# Reading an antibody Fv's interface with hemerythrin, change by change

Target, hemerythrin from Spirochaetota: MPIFEWDKDFEVTVETFNEQHRYLVSLINNLYNEMKAGKGSAYMEKLLDELVVYAASHFQNEEEMMDKHQFPELEIHRNEHENFKSRLKELCKNYYNKKSKLEIETFQFLKNWLSRHILGLDQKYSEFFRGKL
Starting antibody Fv, VH and VL: VH: EVQLQESGPSLVKPSQTLSLTCSVTGDSDPDFHDSWIRKFPGNKLEYMGYIYLGDSAKYHPSLKSRISITRDTSKNQYYLQLNSVTTEDTATYYCARIPYGYWGQGTSVTVSS VL: DIVLTQSPATLSVTPGDSVSLSCRASQSLDFYLHWYQQKSHESPRLLIKYTEFRPSGIPSRFSGSGSGTDFTLSINSVETEDFGMYFCQQTGNQRFTFGGGTKLEIK

Predicted complex (target, then binder):
């Protein structure tokens, strides 16, 4: 199960969003490293608490920028963000209800979702902003 | 164990800038959202704002024009600056790491002539 | 901004009573509602996170419930060390807010 490997294909035209994306990737990869050290369950509470706050903040920053510049696919993007937050809520509830093997499921979900989201929908606003910032 | 401690003046004159420091000991994890919260006389709490990775901050809307939260990770410190204070800024100021439940002891600041 | 309205503002009780403190949000928080206790001359202490989950070290007489816009902190058989202020706080959006607080005092 490989870690999330950042490369230039993930970059968007808004550098502060690149910084925020790289931070989210680092949280995900830290879970992987803690799992390898046998500490994955202990790291899960920190990860989930941080994701609840930081991902929501990041998504709001993206949505505000898209709204400010009248990005036509804002609502599609917003719906994807809401789906992620709903899944994160499920992970939080499962963690506090002590569901087993949650760290593996969490790592795979976060890696796959964030990779597809950045390479897909985020690239659309990135291209849209290229001529407008 | 992670510990947070506020430091700075206890008395500030109106129209001046309030500057506070939060010192973090016991863990230098830069991934936390470092927050400032204040408690007014009358026991009302206000979440003033926080700073996160990339030195980006979010502020309470009523404070946005006069607040700044910054960080120096090499010193394990983060800072509050609140410009143009009035007597309504008299409060106990806390640094905190939410939602982890880490709070400083608080520092009482009076704004008075 | 999400407004959190706590009621009652003050609750006077005798040790041993069981009480419920209310927090109502101006829009849905889902489960992103947390409770803090602050005793005199102390920093706030996290009692309940995510509506109902009690951090390690918090006595079992504290419990949380609710969803959406209506949330409750329950204290079963109040002890003398429980008197003080209680605040709800939301992380349902990135502009975190606190409720106005409920003062729990001895009758």
């Amino acid at each position: 199960m490989p870690i999330f490997e950042w490369d230039k294909d993930f970059e968007v035209t808004v550098e502060t969003f690149n910084e925020q994306h790289r931070y989210l990737v680092s949280l995900i990869n830290n879970l992987y490293n803690e799992m390898k050290a046998g500490k994955g369950s202990a790291y899960m509470e920190k990860l989930l608490d941080e994701l609840v706050v930081y991902a929501a903040s990041h998504f709001q920053n993206e949505e505000e920028m898209m709204d400010k510049h009248q990005f036509p696919e804002l609502e599609i993007h917003r719906n994807e963000h809401e789906n992620f937050k709903s899944r994160l809520k499920e992970l939080c509830k499962n963690y506090y209800n002590k569901k087993s093997k949650l760290e593996i499921e969490t790592f795979q979900f976060l890696k796959n979702w964030l990779s597809r989201h950045i390479l897909g929908l985020d690239q659309k606003y990135s291209e849209f902003f290229r001529g407008k910032l | 164990e992670v510990q947070l401690q506020e430091s700075g003046p206890s008395l500030v004159k109106p129209s001046q800038t309030l500057s506070l420091t939060c010192s973090v000991t016991g863990d230098s994890d830069p991934d936390f959202h470092d927050s400032w919260i204040r408690k007014f006389p009358g026991n009302k709490l206000e979440y003033m704002g926080y700073i996160y990775l990339g030195d980006s901050a979010k502020y309470h809307p009523s404070l946005k024009s006069r607040i700044s939260i910054t960080r120096d990770t090499s010193k394990n410190q983060y800072y509050l600056q609140l410009n143009s204070v009035t007597t309504e800024d008299t409060a106990t100021y806390y640094c905190a790491r939410i939602p982890y439940g880490y709070w400083g002891q608080g520092t009482s600041v009076t704004v008075s002539s | 901004d999400i407004v959190l309205t706590q009621s009652p503002a003050t609750l006077s009780v005798t040790p041993g009573d069981s009480v419920s403190l209310s927090c109502r949000a101006s829009q849905s928080l889902d489960f992103y509602l947390h409770w803090y206790q602050q005793k005199s001359h102390e920093s706030p202490r996290l009692l309940i996170k995510y509506t109902e989950f009690r951090p390690s070290g918090i006595p079992s007489r504290f419990s949380g419930s609710g969803s959406g816009t209506d949330f409750t902190l329950s204290i079963n058989s109040v002890e003398t060390e429980d008197f003080g202020m209680y605040f709800c706080q939301q992380t349902g959006n990135q502009r975190f807010t606190f409720g106005g607080g409920t003062k729990l005092e001895i009758k």

Hemerythrins are oxygen-carrying or oxygen-sensing proteins that use a pair of iron atoms. The surface at issue here is helical and heavily charged. Its acidic residues include Glu45, Asp49, Glu50, Glu64 and Glu82, and its lysines include Lys46, Lys85, Lys89 and Lys93. Smaller, less polar spots sit among them, such as Val52, Val53 and Ala56. In the starting Fv, VH covers the stretch around Tyr23, Lys46 and Glu50, while VL reaches Lys89, Tyr96 and Gln60.

All the structures and binding outcomes below were computed from models of the complex, not measured. Residues are numbered sequentially along each chain. Every variant was built on the working design, meaning the best one so far.

## 1. VL F31I

This variant changed Phe31 in CDR-L1 of VL to isoleucine. Following F31I, the complex with the target was predicted to be more stable, so the change was kept. Phe31 had packed against the target's Lys89 and Cys92; Ile31 kept only Lys89. In VH, Tyr52 moved its packing from the target's Tyr54 to Gln20. The smaller side chain may simply fit better beside Lys89, but the contacts, fewer overall, don't really explain the gain.

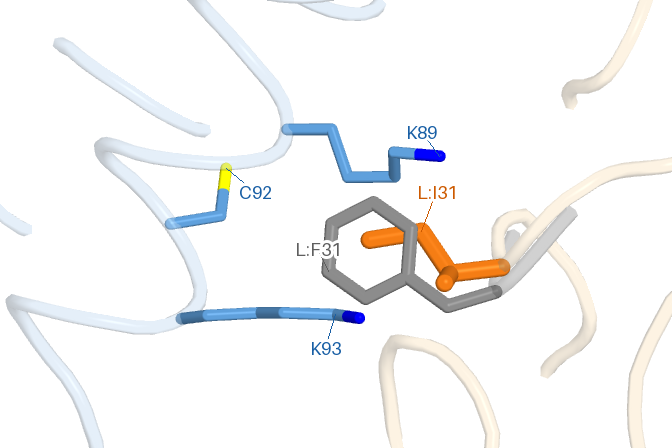
Close-up of VL F31I, with the old side chain in gray, the new one in orange and the target's Lys89, Cys92 and Lys93 in blue. Each close-up shows one of several predicted models, with close polar atoms joined by dashes; a bond that most other predictions lack is treated as absent in the text.

## 2. VL Y50N/F96Q

Here two VL residues changed together: Tyr50 in CDR-L2 to asparagine and Phe96 in CDR-L3 to glutamine. The Y50N/F96Q variant should bind the target less tightly than the working design, which stayed as it was. Tyr50 had hydrogen-bonded to the target's Asp49 and packed on Asp49, Val52 and Tyr96; Asn50 made only slight contact there. Phe96 had packed on Val53, and Gln96 hardly reached it. The whole pose shifted too. Losing two aromatic side chains probably cost packing, though the pair can't be separated.

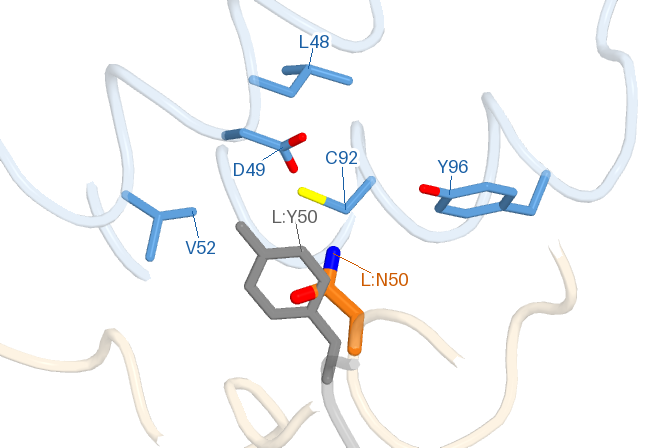
Close-up of VL Y50N, with the target's Leu48, Asp49, Val52, Cys92 and Tyr96.

## 3. VL D30K/Q94R

This variant changed Asp30 in CDR-L1 to lysine and Gln94 in CDR-L3 to arginine, both in VL. The interaction between the target and the D30K/Q94R variant was predicted to benefit, and both changes were carried forward. Asp30 had formed a salt bridge with the target's Lys89; Lys30 formed one with Glu82 instead and packed on Lys85 and Ser86. Arg94 kept the contacts Gln94 had made with Ala56, Ser57 and Gln60, added a hydrogen bond to Asn61, and turned a hydrogen bond with Glu64 into a salt bridge. Positive charge facing these glutamates is a likely reason, but the two changes were not tested apart.

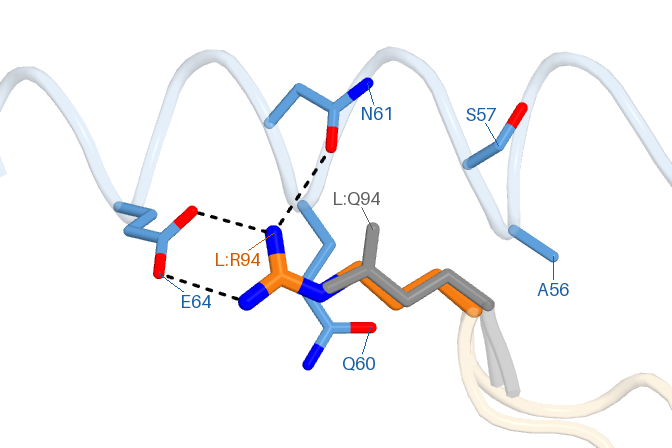
Close-up of VL Q94R, with the target's Ala56, Ser57, Gln60, Asn61 and Glu64.

## 4. VH L53P/P99N

Two VH loops changed: Leu53 in CDR-H2 to proline and Pro99 in CDR-H3 to asparagine. Carrying L53P/P99N, the binder is probably no different from the working design, which was retained. Pro53 still packed on the target's Tyr23, as Leu53 had, and Asn99 still packed on Asp49. VH Asp55 picked up a hydrogen bond to Gln20, with no predicted benefit overall. The preserved packing at both positions probably accounts for the even result.

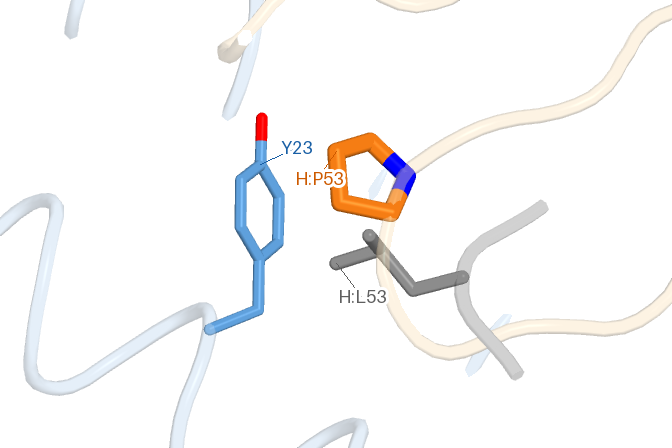
Close-up of VH L53P, with the target's Tyr23.

## 5. VH H33Y with VL K30S

This variant changed His33 in CDR-H1 of VH to tyrosine, and the newly installed Lys30 of VL to serine. Following H33Y/K30S, the complex with the target was predicted to be far less stable, and the working design stood. His33 had packed on the target's Val53, and Lys30 had held its salt bridge with Glu82. The model gave no dependable placement for either replacement. Serine has no charge to offer Glu82, which may have contributed, but this pair alone doesn't show which change did the damage.

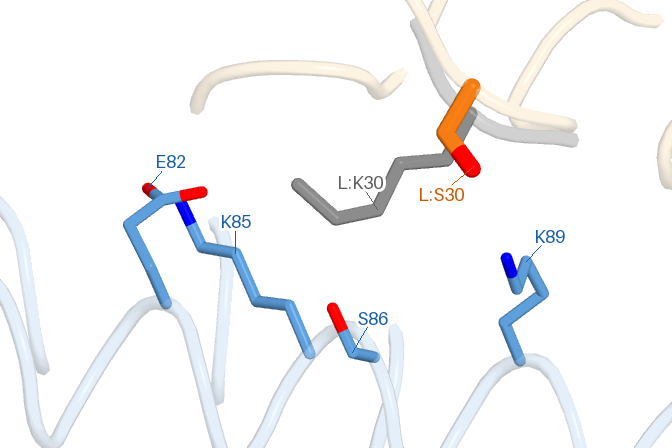
Close-up of VL K30S, laid onto the earlier design's pose, with the target's Glu82, Lys85, Ser86 and Lys89.

## 6. VL F53Y

Phe53 in CDR-L2 of VL became tyrosine, a change of one hydroxyl group. The F53Y variant should bind the target far less tightly than the working design, so Phe53 stayed. Phe53 had packed on the target's Lys93 and Tyr96, and the model could not place Tyr53 reliably. The added polar group may be unwelcome where the phenylalanine packs, though the contacts don't explain so large a drop.

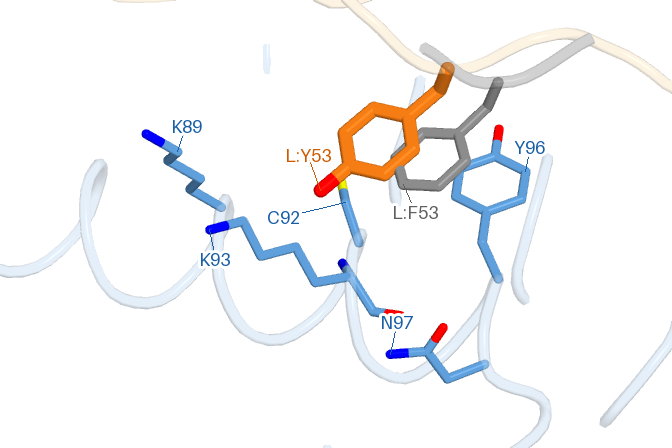
Close-up of VL F53Y, with the target's Lys89, Cys92, Lys93, Tyr96 and Asn97.

## 7. VH D31S with VL I31F

Asp31 in CDR-H1 of VH changed to serine, while Ile31 in VL went back to the original phenylalanine. The interaction between the target and the D31S/I31F variant was predicted to be essentially unaffected, and neither change was adopted. Asp31 had touched the target's Tyr23, including through a backbone hydrogen bond; Ser31 made no lasting contact. Phe31 regained Cys92 alongside Lys89, but VL Tyr32 lost its contacts with Lys89. VH Asp27 gained a salt bridge with Lys46. These gains and losses may roughly cancel.

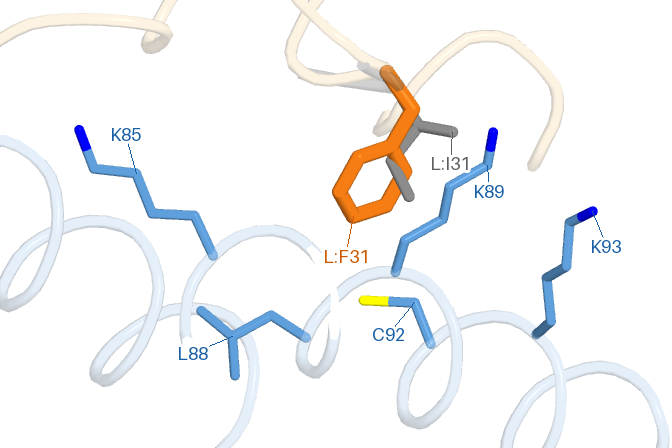
Close-up of VL I31F, with the target's Lys85, Leu88, Lys89, Cys92 and Lys93.

## 8. VH H33Y

This variant made the His33 to tyrosine change in VH on its own. Carrying H33Y, the binder is probably a much weaker one than the working design, which kept its histidine. His33 had packed on the target's Val53, whereas Tyr33 found no trustworthy position. Tyrosine is bulkier, so crowding is a reasonable guess. This result also shows that H33Y alone is enough for a large predicted loss, leaving the role of K30S in variant 5 unknown.

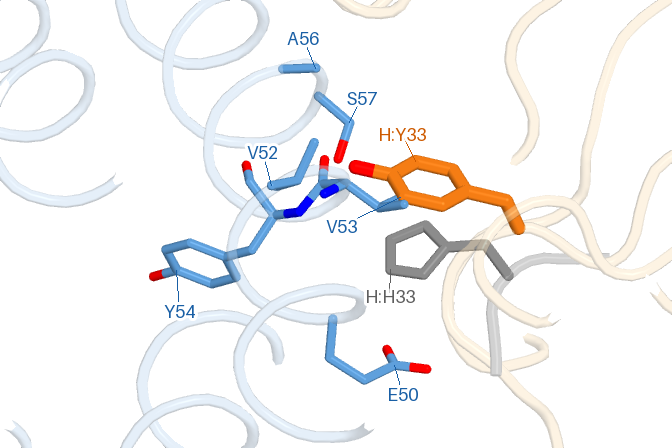
Close-up of VH H33Y, laid onto the earlier design's pose, with the target's Glu50, Val52, Val53, Tyr54, Ala56 and Ser57.

## 9. VH Y52R with VL K49L

Tyr52 in CDR-H2 of VH changed to arginine, and Lys49 in the VL framework to leucine. Following Y52R/K49L, the complex with the target was predicted to be far less stable, and the working design remained. Tyr52 had packed on the target's Gln20. Lys49 had bridged to both Glu45 and Asp49 and packed on Tyr96. Neither new residue was placed with confidence. Uncharged leucine cannot replace those salt bridges, a likely part of the loss, but Y52R may share the blame.

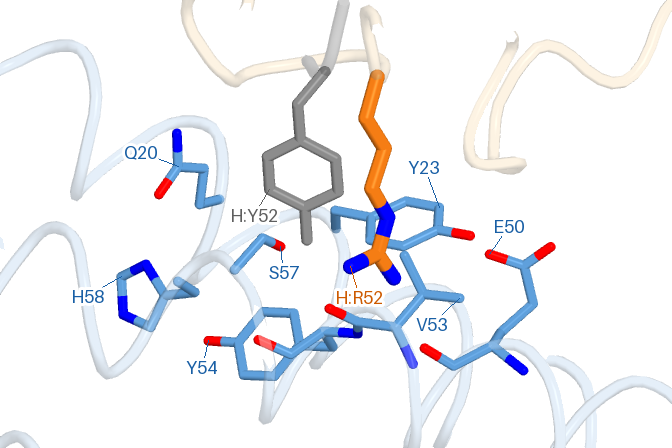
Close-up of VH Y52R, laid onto the earlier design's pose, with the target's Gln20, Tyr23, Glu50, Val53, Tyr54, Ser57 and His58.

## 10. VH H33Y with VL F53Y

This variant combined two changes already seen singly: His33 to tyrosine in VH and Phe53 to tyrosine in VL. The H33Y/F53Y variant should bind the target far less tightly than the working design, which was left alone. The packing of His33 on the target's Val53, and of Phe53 on Lys93 and Tyr96, gave way to side chains with no reliable placement. Each change had been predicted to be very harmful alone, and there was no sign that one rescued the other.

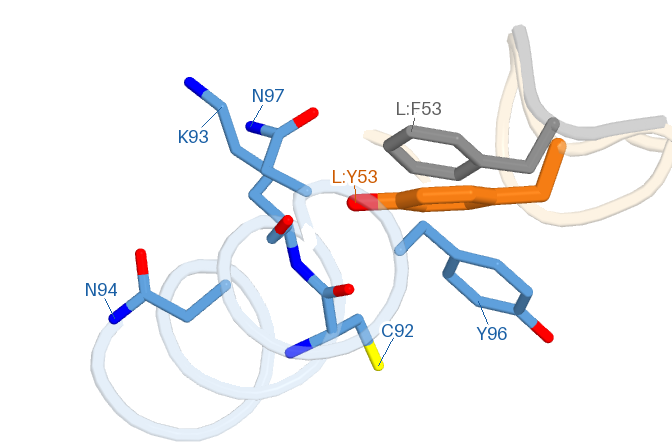
Close-up of VL F53Y, laid onto the earlier design's pose, with the target's Cys92, Lys93, Asn94, Tyr96 and Asn97.

## 11. VH G54L/Y100E

In VH, Gly54 in CDR-H2 became leucine and Tyr100 in CDR-H3 became glutamate. The interaction between the target and the G54L/Y100E variant was predicted to suffer badly, so both original residues stayed. The backbone of Gly54 had hydrogen-bonded to the target's Glu19. Tyr100 had packed on Lys46, Asp49 and Glu50 and hydrogen-bonded to the backbone of Lys46. No firm position emerged for either replacement. Putting a negative charge beside Asp49 and Glu50 probably hurt, though G54L was not tested separately.

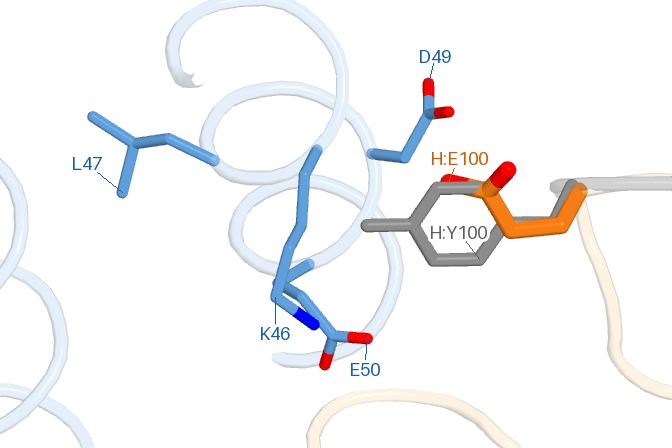
Close-up of VH Y100E, laid onto the earlier design's pose, with the target's Lys46, Leu47, Asp49 and Glu50.

## 12. VH S56M with VL R94F

Ser56 in CDR-H2 of VH changed to methionine, and Arg94 in CDR-L3 of VL to phenylalanine. Carrying S56M/R94F, the binder is probably much weaker than the working design, which was unchanged. Ser56 had made only marginal contact with the target's Gln20 and Asn61. Arg94 had far more to lose: a salt bridge with Glu64, a hydrogen bond to Asn61 and packing on Ser57 and Gln60. Phenylalanine can't supply the charge, which likely matters, but the two effects remain entangled.

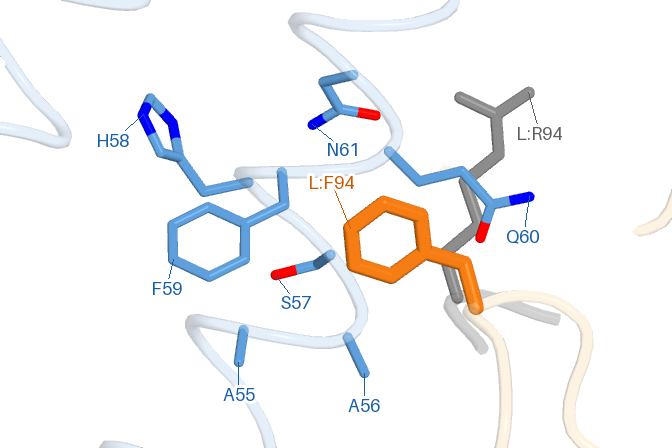
Close-up of VL R94F, laid onto the earlier design's pose, with the target's Ala55, Ala56, Ser57, His58, Phe59, Gln60 and Asn61.

## 13. VH F32G

Phe32 in CDR-H1 of VH was cut back to glycine. Following F32G, the complex with the target was predicted to be about equally stable, and the change was not carried forward. In the working design, Phe32 only grazed the target's Lys46 and Glu50; Gly32 grazed Tyr23 and Glu50. VH Tyr52 gained packing on Val53. With so little contact at stake, removing the aromatic ring probably cost little.

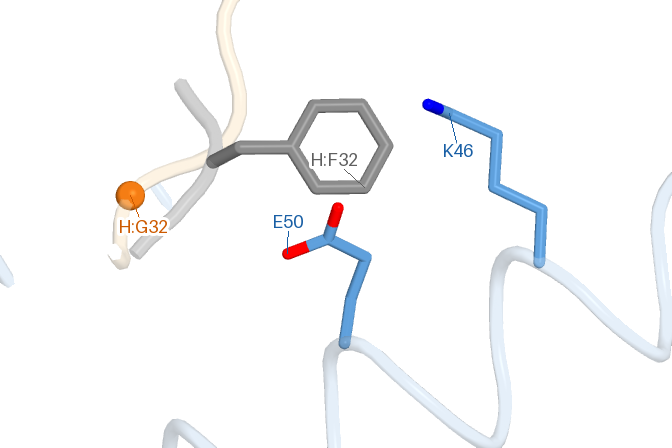
Close-up of VH F32G, with the target's Lys46 and Glu50.

## 14. VH H33Y with VL R94H

His33 of VH changed to tyrosine again, this time with Arg94 of VL changed to histidine. The H33Y/R94H variant should bind the target far less tightly than the working design, which held its place. His33 had packed on the target's Val53, and Arg94 had its salt bridge with Glu64 and hydrogen bonds to Ala56, Gln60 and Asn61. Neither replacement settled credibly. H33Y would be expected to cause a large loss by itself, so this says little about histidine at position 94.

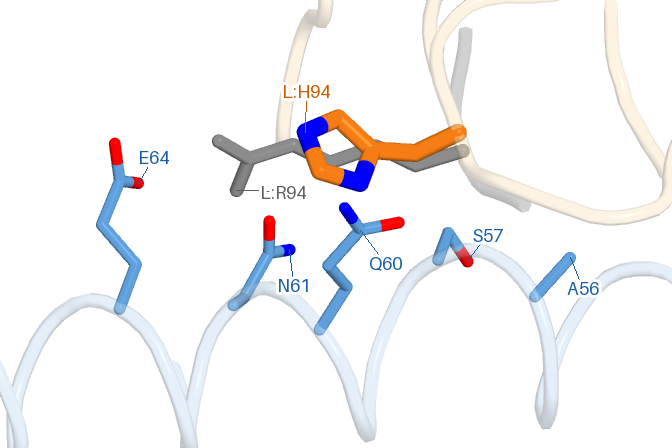
Close-up of VL R94H, laid onto the earlier design's pose, with the target's Ala56, Ser57, Gln60, Asn61 and Glu64.

## 15. VL T91W/N93T

Two CDR-L3 residues of VL changed: Thr91 to tryptophan and Asn93 to threonine. The interaction between the target and the T91W/N93T variant was predicted to suffer, and the working design was kept. Thr91 had lightly touched the target's Val52 and Ala56, while Trp91 packed properly on Val52. Thr93 made the same faint contacts with Ala56 and Gln60 as Asn93. Meanwhile, VL Tyr50 lost its packing on Asp49. The bulk of tryptophan may have disturbed its surroundings, so one new contact did not mean a better interface.

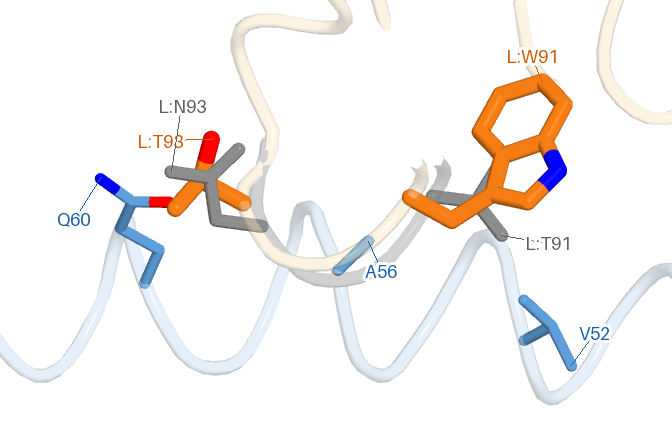
Close-up of VL T91W/N93T, with the target's Val52, Ala56 and Gln60.

## 16. VH F32G/I98A

This variant returned to Phe32 to glycine in VH and added Ile98 to alanine in CDR-H3. Carrying F32G/I98A, the binder is probably stronger than the working design, and both changes were adopted. Gly32 had no steady contact with the target, and Ala98 touched Val53 as faintly as Ile98 had. The gains lay elsewhere: VH Tyr52 packed on Val53, VH Asp55 hydrogen-bonded to Asn61, and VL Lys49 hydrogen-bonded to Tyr96. Trimming two bulky side chains may have let neighbors settle better. F32G alone had made no clear difference, so the benefit depends on I98A or on the pair.

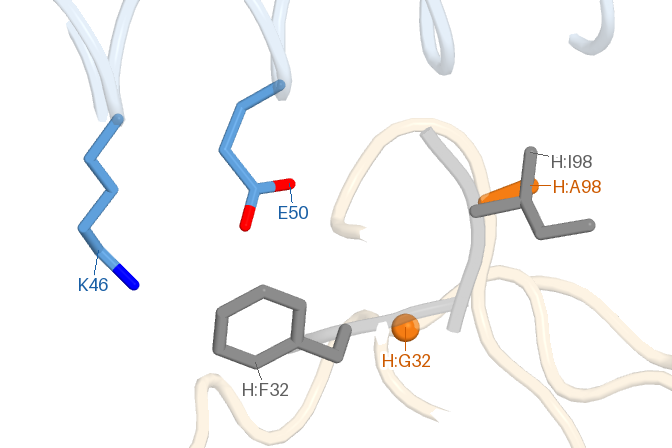
Close-up of VH F32G/I98A, with the target's Lys46 and Glu50.

## The final design

The last variant is the overall best, and is predicted to bind far better than the starting Fv. It carries F32G/I98A in VH and D30K/F31I/Q94R in VL.

Final design, VH and VL: VH: EVQLQESGPSLVKPSQTLSLTCSVTGDSDPDGHDSWIRKFPGNKLEYMGYIYLGDSAKYHPSLKSRISITRDTSKNQYYLQLNSVTTEDTATYYCARAPYGYWGQGTSVTVSS VL: DIVLTQSPATLSVTPGDSVSLSCRASQSLKIYLHWYQQKSHESPRLLIKYTEFRPSGIPSRFSGSGSGTDFTLSINSVETEDFGMYFCQQTGNRRFTFGGGTKLEIK

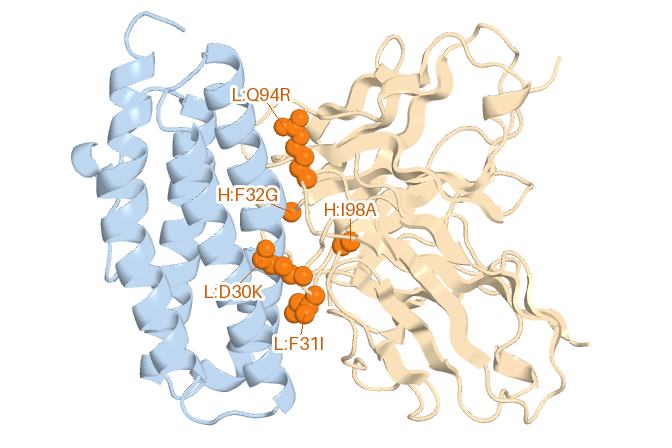
The whole final complex, with the target in pale blue, the binder in pale orange and the side chains that differ from the start as orange spheres.

## What this target wants from a binder

The predictions favor matching charge to this surface. In VL, they favor positive side chains at 30, 49 and 94, facing the target's Glu82, Glu45/Asp49 and Glu64. Lys30 and Arg94 arrived together, and every later replacement at these three positions came with another change, so their individual shares are uncertain.

Aromatic side chains appear to matter at VL 50, 53 and 96 and at VH 52 and 100. The evidence is cleanest at VL 53, where even tyrosine in place of phenylalanine was predicted to be very costly. At the others, the losses came from paired changes. In VH, a negative charge at 100, close to Asp49 and Glu50, looks like one to avoid.

Histidine at VH 33 is the other clear position to keep: tyrosine there was predicted to do great harm, alone and in every combination. Small residues seem acceptable at VH 32 and 98, where contact is slight. VL 31 favored isoleucine over phenylalanine when tested alone, though the reversal alongside D31S was about neutral. VH 53 and 99 tolerated a joint change that kept their packing.

Finally, adding bulk is no safe route to a better interface, as the T91W/N93T pair suggests. Whether any of these designs really binds is still unknown.